Side-chain replacements in a nanobody against a CRM domain protein

The target was a CRM domain-containing protein from Desulfobulbaceae: MTTKQKTLSSKQIRYLRSLGHHLVPVAMVGQHGMTKEVLDAVKAVLASHELIKVKIQNTASLERHEAAEALAAKTGAALVQVIGRSVLLFKANKDIRPDKRIALP

The starting nanobody, numbered sequentially rather than by an antibody scheme: QVQLVESGGGLVQAGGSLRLSCTASGRTSDITLHAWFRQAPGKEREFLATVLVINGFIYYMDSVKGRFTISRDKGKNTVYLQMDSLKPEDTAVYYCTAYVHTPDGSEYWGQGTQVTVSS

A model of the two together, with the target as the first chain:
């Protein structure tokens, strides 16, 4: 059995990928890497959006999978997907109105 | 629903400046962030900058950082993109967006405004 927030089932991941397919990046990791500014931005967006996309620019020196895993860990989000240099993150937020929350299968 | 209207585009010589505006109407109180994008002919749409409504955090893509400034006038429901030191490669249609968090994934786009930078 998976733990609550950071371990998603295969079914849940597929569902979240389908929701995130059309999302565009709302934050990104640039040439200066995983700065406090970037982490704070991602945390701030996650506070109002449970599912977000973050881009890792080509000019960032970080390996994309390592950057994605570090980003998820440092923001408390689950890593849903890495496609190219786009990273899909999910973090459930019970402070959001129940009708606005993403209901996981 | 949210509607967005961009304005302020036009023709400018290299080194010049333009200020784009994006005015939101409709259910604007639900908006959580705005972003600017551009698309040059034959190229994919390019993310430029984000501003968060909640805390005012701003993030710029490296290619425009230092030349472009995003700002917001809450009272007018308007987001601005001040573009300085323009280059011919900045020629594109510029789009603003607004995001509302829903289970359906809600993003709204303006119609776009053309910016042409001549050399």
């Amino acid at each position: 059995m998976t733990t609550k927030q950071k371990t998603l089932s295969s079914k849940q991941i597929r569902y979240l990928r389908s929701l995130g397919h059309h999302l565009v990046p709302v934050a990104m990791v640039g040439q200066h890497g995983m700065t406090k500014e970037v982490l704070d931005a991602v945390k701030a967006v996650l506070a109002s959006h449970e599912l977000i996309k973050v881009k890792i620019q080509n000019t960032a020196s970080l390996e994309r999978h390592e950057a994605a895993e570090a980003l998820a860990a440092k923001t408390g989000a689950a890593l849903v997907q890495v496609i190219g240099r786009s990273v899909l993150l999910f973090k459930a937020n019970k402070d959001i109105r129940p009708d606005k929350r993403i209901a996981l299968p | 629903q949210v509607q967005l209207v961009e304005s302020g585009g036009g023709l400018v010589q290299a080194g010049g400046s333009l200020r784009l505006s994006c005015t939101a109407s409709g259910r604007t109180s639900d908006i959580t962030l705005h972003a600017w994008f551009r698309q040059a002919p034959g190229k994919e749409r390019e993310f430029l900058a984000t501003v968060l409504v909640i805390n005012g955090f701003i993030y710029y893509m490296d290619s425009v950082k230092g030349r472009f400034t995003i700002s917001r006038d809450k009272g007018k429901n308007t987001v601005y993109l001040q573009m300085d030191s323009l280059k011919p490669e900045d020629t594109a249609v510029y789009y603003c967006t607004a995001y509302v968090h829903t289970p359906d994934g809600s993003e709204y786009w303006g119609q776009g405004t053309q910016v042409t930078v001549s050399s």

Every structure and binding outcome here came from computation, and nothing was measured.

The first variant was T32L, in the binder's CDR1. The starting design had no reliable pose, so Thr32 had no known partners. The replacement was predicted to compromise affinity. Leu32 also left the pose uncertain, with no contacts to explain the loss, and the starting design remained the incumbent, the best so far.

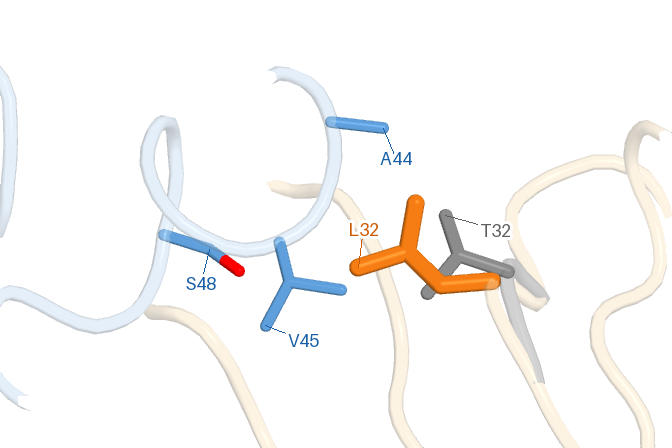
T32L near target Ala44, Val45 and Ser48, with the old binder laid onto the new pose, the old side chain gray, the new one orange and target residues blue. Each close-up shows one of several predicted models, with close polar atoms joined by dashes; the text goes by what most predictions agree on, which may be fewer bonds.

G105V added a side chain in CDR3, where Gly105 likewise had no dependable contacts. The modelled binder was likely tighter, and it became the incumbent. A credible pose emerged, with Val105 against target Leu23 and Ile102. Its branched, nonpolar side chain probably covered a greasy patch that glycine could not.

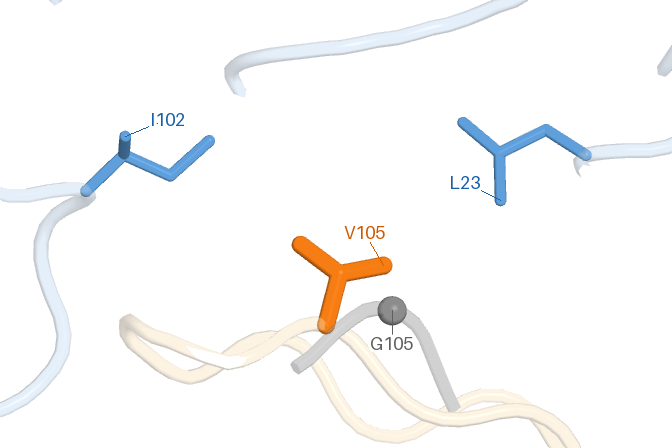
G105V with target Leu23 and Ile102.

L33G removed a CDR1 side chain that rested on target Val26 and His49. The prediction, in short, was much worse, and Leu33 stayed. The pose became unreliable, perhaps because glycine both emptied a hydrophobic contact and loosened the loop.

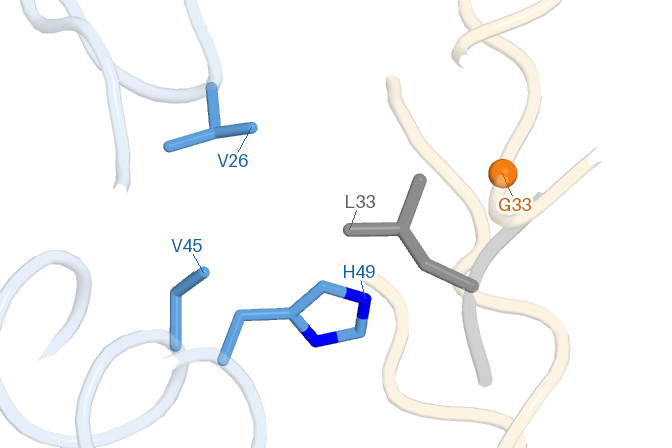
L33G with target Val26, Val45 and His49.

E107Q swapped an acid for its amide in CDR3, where Glu107 lay against target Leu23. The computed consequence for complex formation was a gain, and the replacement was kept. Gln107 formed a hydrogen bond with the backbone of target Val24. An amide can donate hydrogen bonds and is easier to bury than a charge, which may have suited this nonpolar stretch.

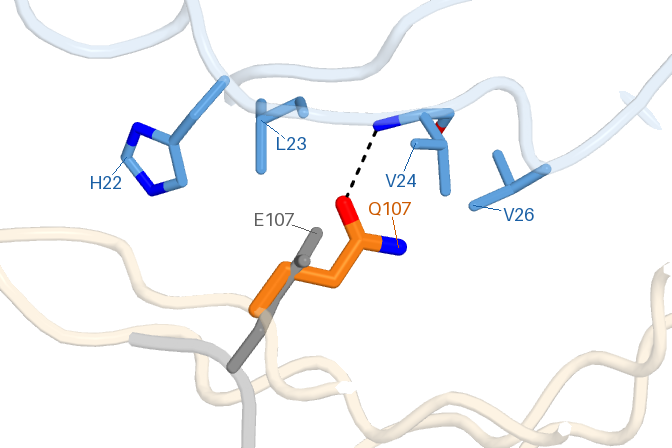
E107Q with target His22, Leu23, Val24 and Val26.

T32D put an acid in place of Thr32, which now touched target His49 and hydrogen-bonded to it. This was predicted to destabilize the complex severely, and it was dropped. Asp32 still touched His49 but lost the bond. In this setting, the charge seemed to reach the interface without a partner to compensate.

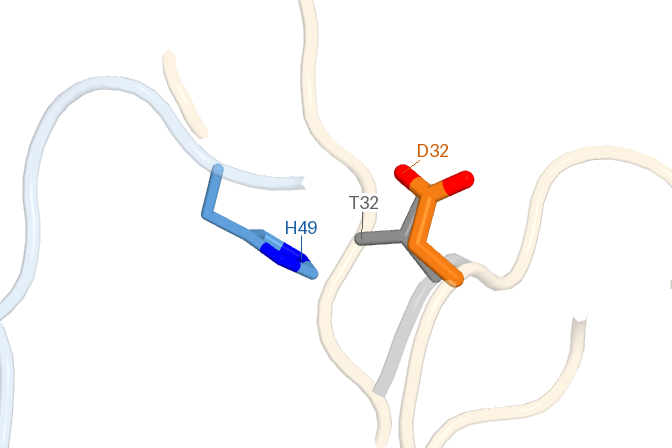
T32D with target His49.

T32D/I54S/H101Q paired that replacement with changes in CDR2 and CDR3. Thr32 bonded to target His49, Ile54 only grazed Ser48, and His101 lay against His49, Glu50 and Ile102, with a hydrogen bond to Glu50. The combination reduced predicted affinity and was set aside.

Ser54 stayed peripheral, while Gln101 kept the histidine's contacts and added bonds to the backbone of target Glu50, Leu51 and Lys100. Asp32 formed a salt bridge with Lys100, but binder Asp30 traded its own bridge to that lysine for a backbone hydrogen bond, and binder Pro103 left target Asp99. The bridge had apparently just changed hands, though no single replacement could be blamed.

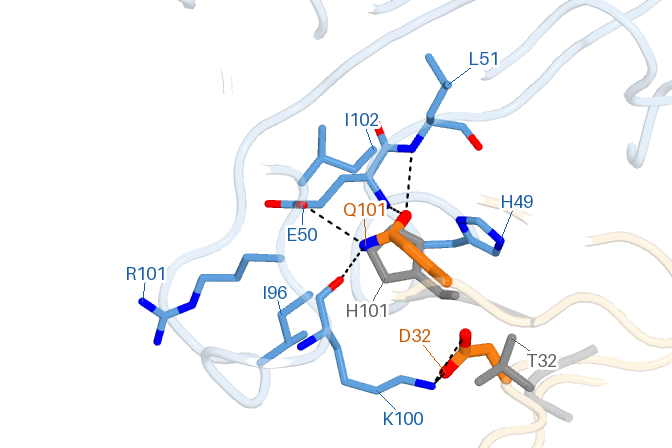
H101Q and T32D with target His49, Glu50, Leu51, Ile96, Lys100, Arg101 and Ile102.

T32S/L52V/H101Q/V105G touched all the CDRs. On the target, Thr32 bonded to His49, Leu52 covered Ala44 and Val45, His101 bonded to Glu50, and Val105 sat on Leu23 and Ile102. The modelled binder was likely far looser, and the incumbent stood. No trustworthy pose remained. Losing the valine that had first produced one was a plausible cause, but it was not tested separately here.

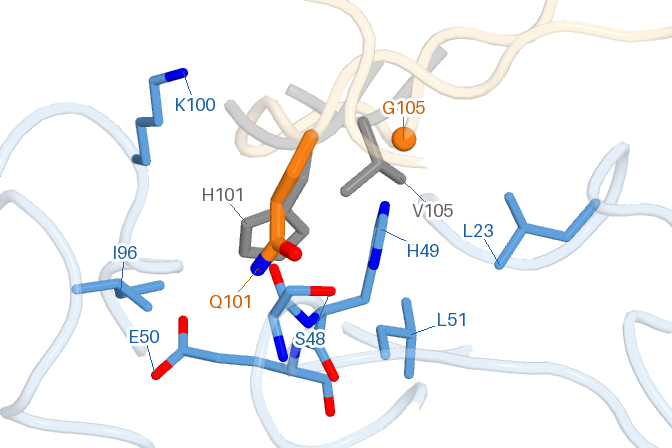
H101Q and V105G with target residues including Leu23, His49, Glu50 and Lys100.

L33I moved the branch point of Leu33, the CDR1 residue on target Val26 and His49. In a word, the prediction was worse, so leucine stayed. Ile33 kept His49 but met Val45 instead of Val26, and binder His101 reached target Ile96. In the binder's framework, Phe47 lost target Val26 and Ala27, and Glu44 lost a salt bridge to target Lys55. Branching nearer the backbone may have shifted how the whole nanobody sat.

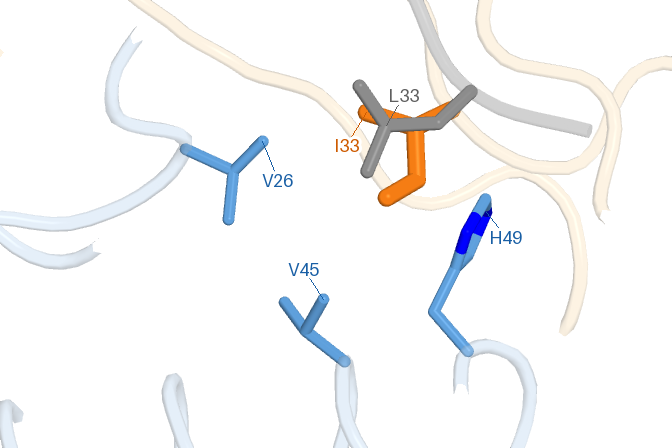
L33I with target Val26, Val45 and His49.

L52V/I54S/Y99F/H101Q altered CDR2 and CDR3. Leu52 covered target Ala44 and Val45, Ile54 brushed Ser48, Tyr99 lay on Leu23 and His49 while bonding to the Leu51 backbone, and His101 bonded to Glu50. Complex formation showed a computed gain, and the whole set was carried forward.

Val52 and Ser54 kept their predecessors' contacts. Phe99 settled on target Val24, Val26 and His49, and Gln101 bonded to Glu50 and to the backbone of Glu50 and Lys100. Binder Phe57, Tyr59 and Gln107 picked up target Asp40, Glu37 and the His22 backbone, respectively. Losing the hydroxyl may have freed the ring to find a more nonpolar seat, but the credit belonged to the group.

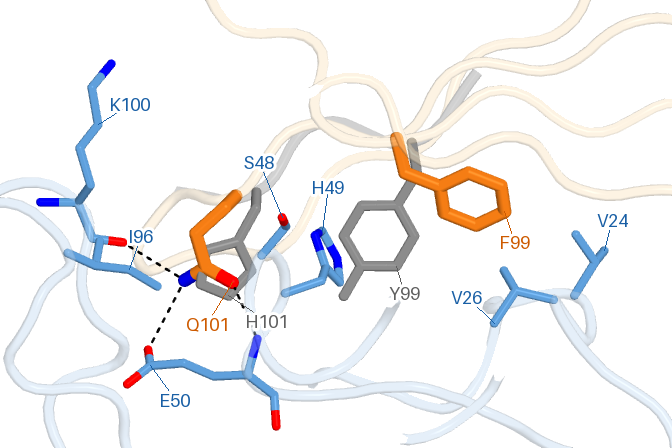
H101Q and Y99F with target Val24, Val26, Ser48, His49, Glu50, Ile96 and Lys100.

N55R/Y59R/Q101S/P103L came next. Asn55 had no lasting contact, whereas Tyr59 spanned target Ala27, Glu37, Val38 and Ala41 and bonded to the Met28 backbone. Gln101 held Glu50 and Lys100, and Pro103 rested on target Asp99, Lys100 and Arg101. The predicted outcome was a greatly destabilized complex, and nothing was kept. The pose was no longer credible. Removing the tyrosine ring and shortening the glutamine were both reasonable suspects.

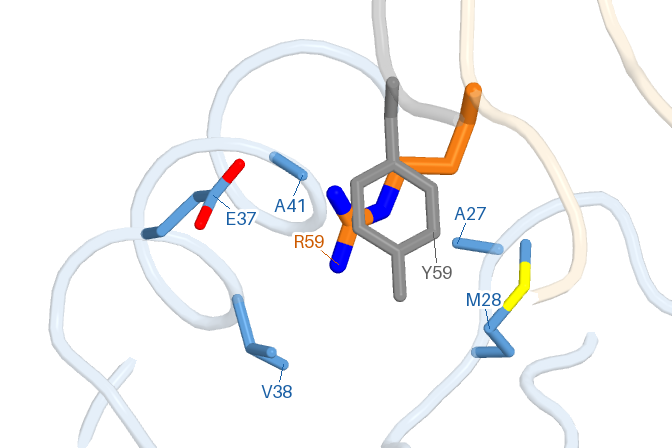
Y59R with target Ala27, Met28, Glu37, Val38 and Ala41.

Y59L/F99Y/P103A/V105N replaced the same Tyr59 and Pro103, along with Phe99, on target Val24, Val26 and His49, and Val105, on Leu23, Leu51 and Ile102. The set sharply compromised predicted affinity and was discarded.

Leu59 kept only target Ala27 and Ala41. New hydrogen bonds joined Tyr99 to the Val24 backbone, Ala103 to the Lys100 backbone and Asn105 to His49. However, binder Phe37 lost target Pro25, and Phe47 lost Ala27 and Met28. The added bonds probably could not repay the lost packing and a polar asparagine placed among nonpolar residues.

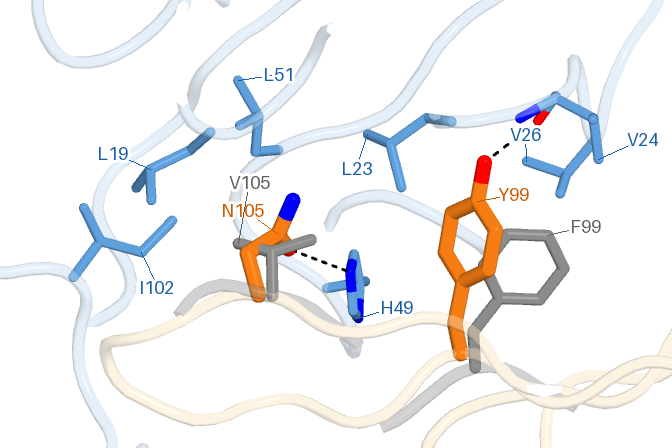
F99Y and V105N with target Leu19, Leu23, Val24, Val26, His49, Leu51 and Ile102.

In R27I/S54Y/F57R/F99I, Arg27 had no regular partner and Ser54 skimmed target Ser48. Phe57 lay on target Asp40, Ala41 and Ala44, and Phe99 on Val24, Val26 and His49. The binder was expected to be much looser, so the incumbent remained. Its pose could not be trusted. Giving up both interface rings may have been responsible, although crowding by Tyr54 could not be excluded.

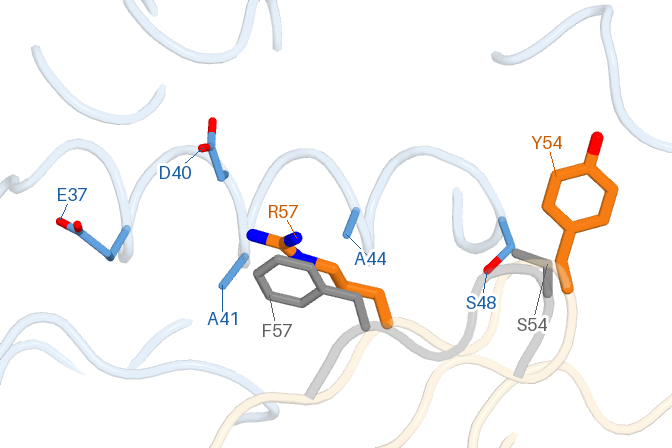
F57R and S54Y with target Glu37, Asp40, Ala41, Ala44 and Ser48.

T32D then returned alone, on the incumbent carrying Val52, Ser54, Phe99 and Gln101. Thr32 still bonded to target His49. The one-word prediction was better, and Asp32 was adopted.

It lay against target Ser48 and His49, made a backbone hydrogen bond with Ser48, and took over the Lys100 salt bridge from binder Asp30. Binder Phe99 gained target Leu23, and Gln101 gained Ile102 and the Leu51 backbone, while Phe37 and Phe57 lost Pro25 and Asp40. The bridge had also appeared in a losing variant, so the Ser48 contact and the changed surroundings offered a likelier explanation for the reversal.

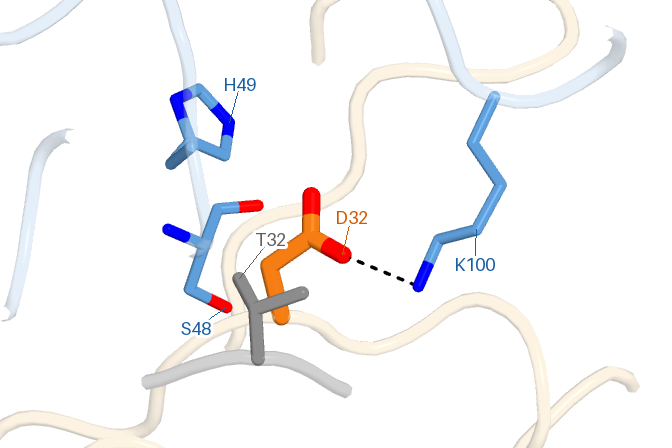
T32D with target Ser48, His49 and Lys100.

Q101W put a bulky ring in place of Gln101, which bonded to target Glu50 and the backbone of Glu50, Leu51 and Lys100. The computed effect on complex formation was a large loss, and glutamine stayed. No convincing pose survived. Tryptophan was probably too big for the site and could not reproduce the amide's bonding.

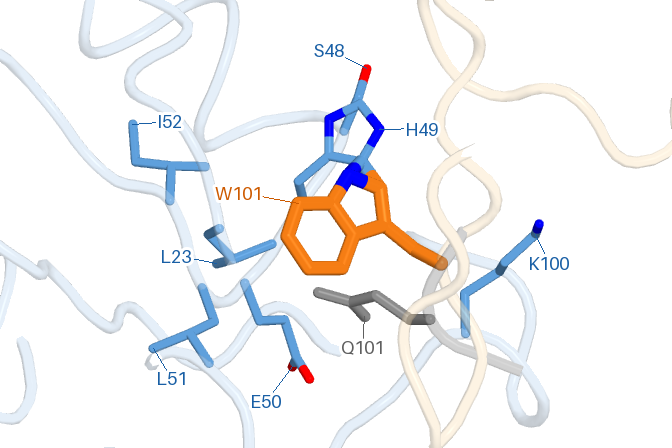
Q101W with target Leu23, Ser48, His49, Glu50, Leu51, Ile52 and Lys100.

F57Q made a CDR2 position polar, where Phe57 covered Ala41 and Ala44 on a target helix. It was predicted to destabilize the complex and was not kept. Gln57 reached only Ala44. Alanines leave a shallow, nonpolar surface, which a flat ring presumably covered better than a flexible amide.

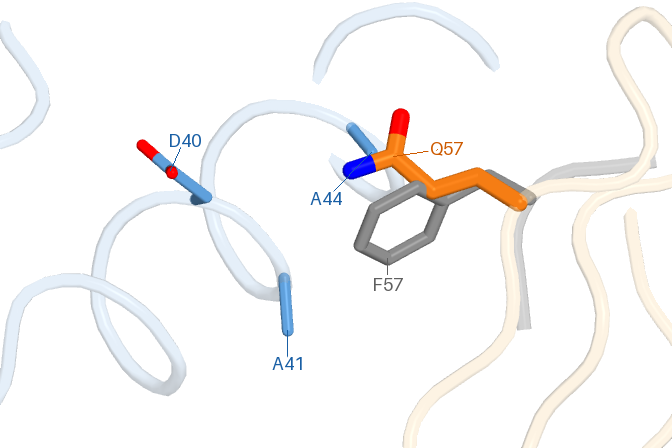
F57Q with target Asp40, Ala41 and Ala44.

Y59G stripped away the CDR2 tyrosine that touched target Ala27 and Ala41 and bonded to the Met28 backbone. Predicted affinity fell steeply, and Tyr59 remained. Gly59 made no lasting contact. Binder Thr50 also lost its bond to target Val26, Val52 left Ala44, and Leu33 slid from Val45 to Val26, although Asp30 gained a backbone bond to Lys100. The tyrosine seemed to brace its neighbours as well as grip the target.

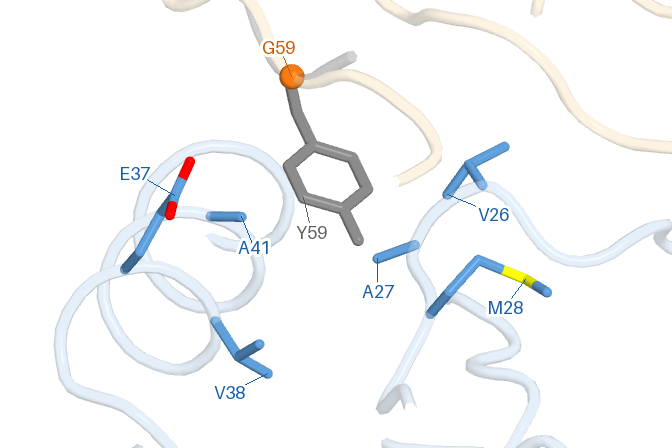
Y59G with target Val26, Ala27, Met28, Glu37, Val38 and Ala41.

T50S removed a methyl group from Thr50, which hydrogen-bonded to the backbone of target Val26. The modelled binder was likely far looser, and threonine was retained. Ser50 hardly reached Val26. Binder Asp32 lost target Ser48 and Leu33 lost His49, though Phe57 regained Asp40. The methyl may have held the hydroxyl in position for its bond.

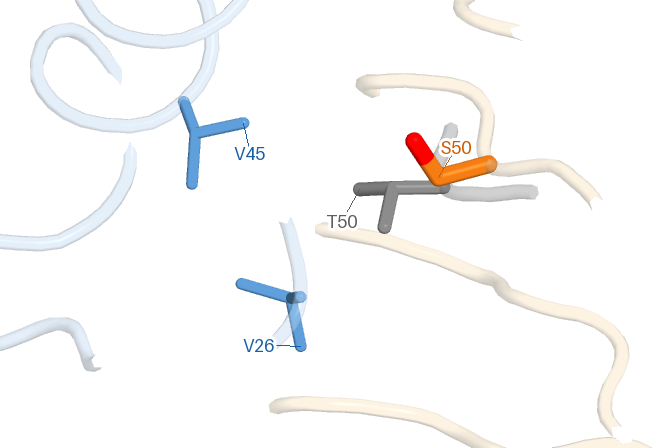
T50S with target Val26 and Val45.

H34V/N55D/D104R changed a residue in each CDR, none in steady contact with the target. Put in a word, the prediction was better, and all were kept. The new residues made no steady contact either. Binder Phe99 gained target His49, while the Asp32 salt bridge disappeared, as did bonds from Gln101 and Thr102 to the backbone of target Leu51 and Asp99. The contacts did not explain the gain, which may have come from loop shape or charge distribution.

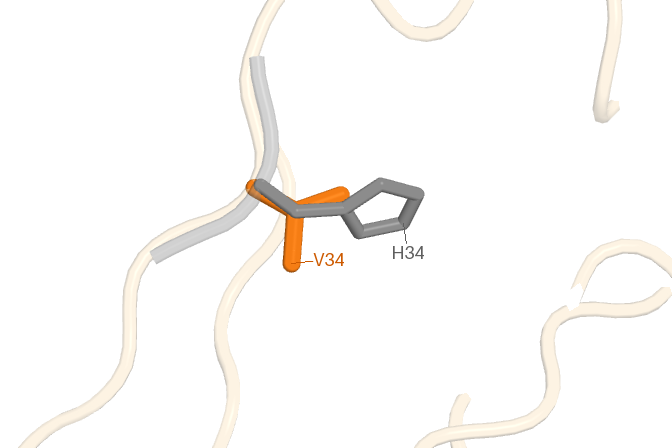
H34V, with no target residue close enough to be drawn.

That variant was the best overall, with a confidently modelled interface and predicted binding far better than the start: QVQLVESGGGLVQAGGSLRLSCTASGRTSDIDLVAWFRQAPGKEREFLATVVVSDGFIYYMDSVKGRFTISRDKGKNTVYLQMDSLKPEDTAVYYCTAFVQTPRVSQYWGQGTQVTVSS

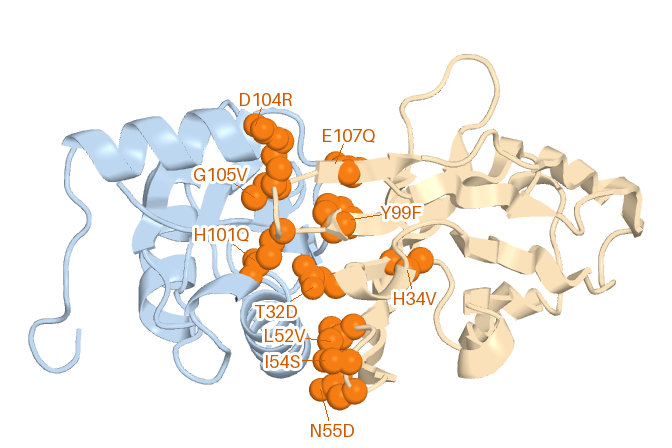
The final complex, with the target pale blue, the binder pale orange and side chains that differ from the start as orange spheres.

The predictions favored nonpolar cover over the target stretch from Leu23 to Met28, supplied by binder Phe99 and framework Phe37, Phe47, Met61 and Trp109. They also favored hydrogen bonds to that stretch's backbone from Gln107, Thr50 and Tyr59. Along the neighbouring helix, they preferred aromatic rings at binder positions 57 and 59 over target Ala41 and Ala44, an aliphatic residue at 52, and leucine at 33 against Val45 and His49.

In CDR3, the models favored a small hydrophobe at 105 beside target Ile102, and a moderately sized polar residue such as glutamine at 101, facing Glu50 and Lys100. Aspartate at 32 helped only in the later background, where it reached target Ser48. The predictions argued against glycine at 33, 59 or 105, tryptophan at 101, a polar residue in place of Phe57, and even the conservative L33I and T50S. Extra hydrogen bonds were no guarantee of tighter predicted binding when packing was lost with them.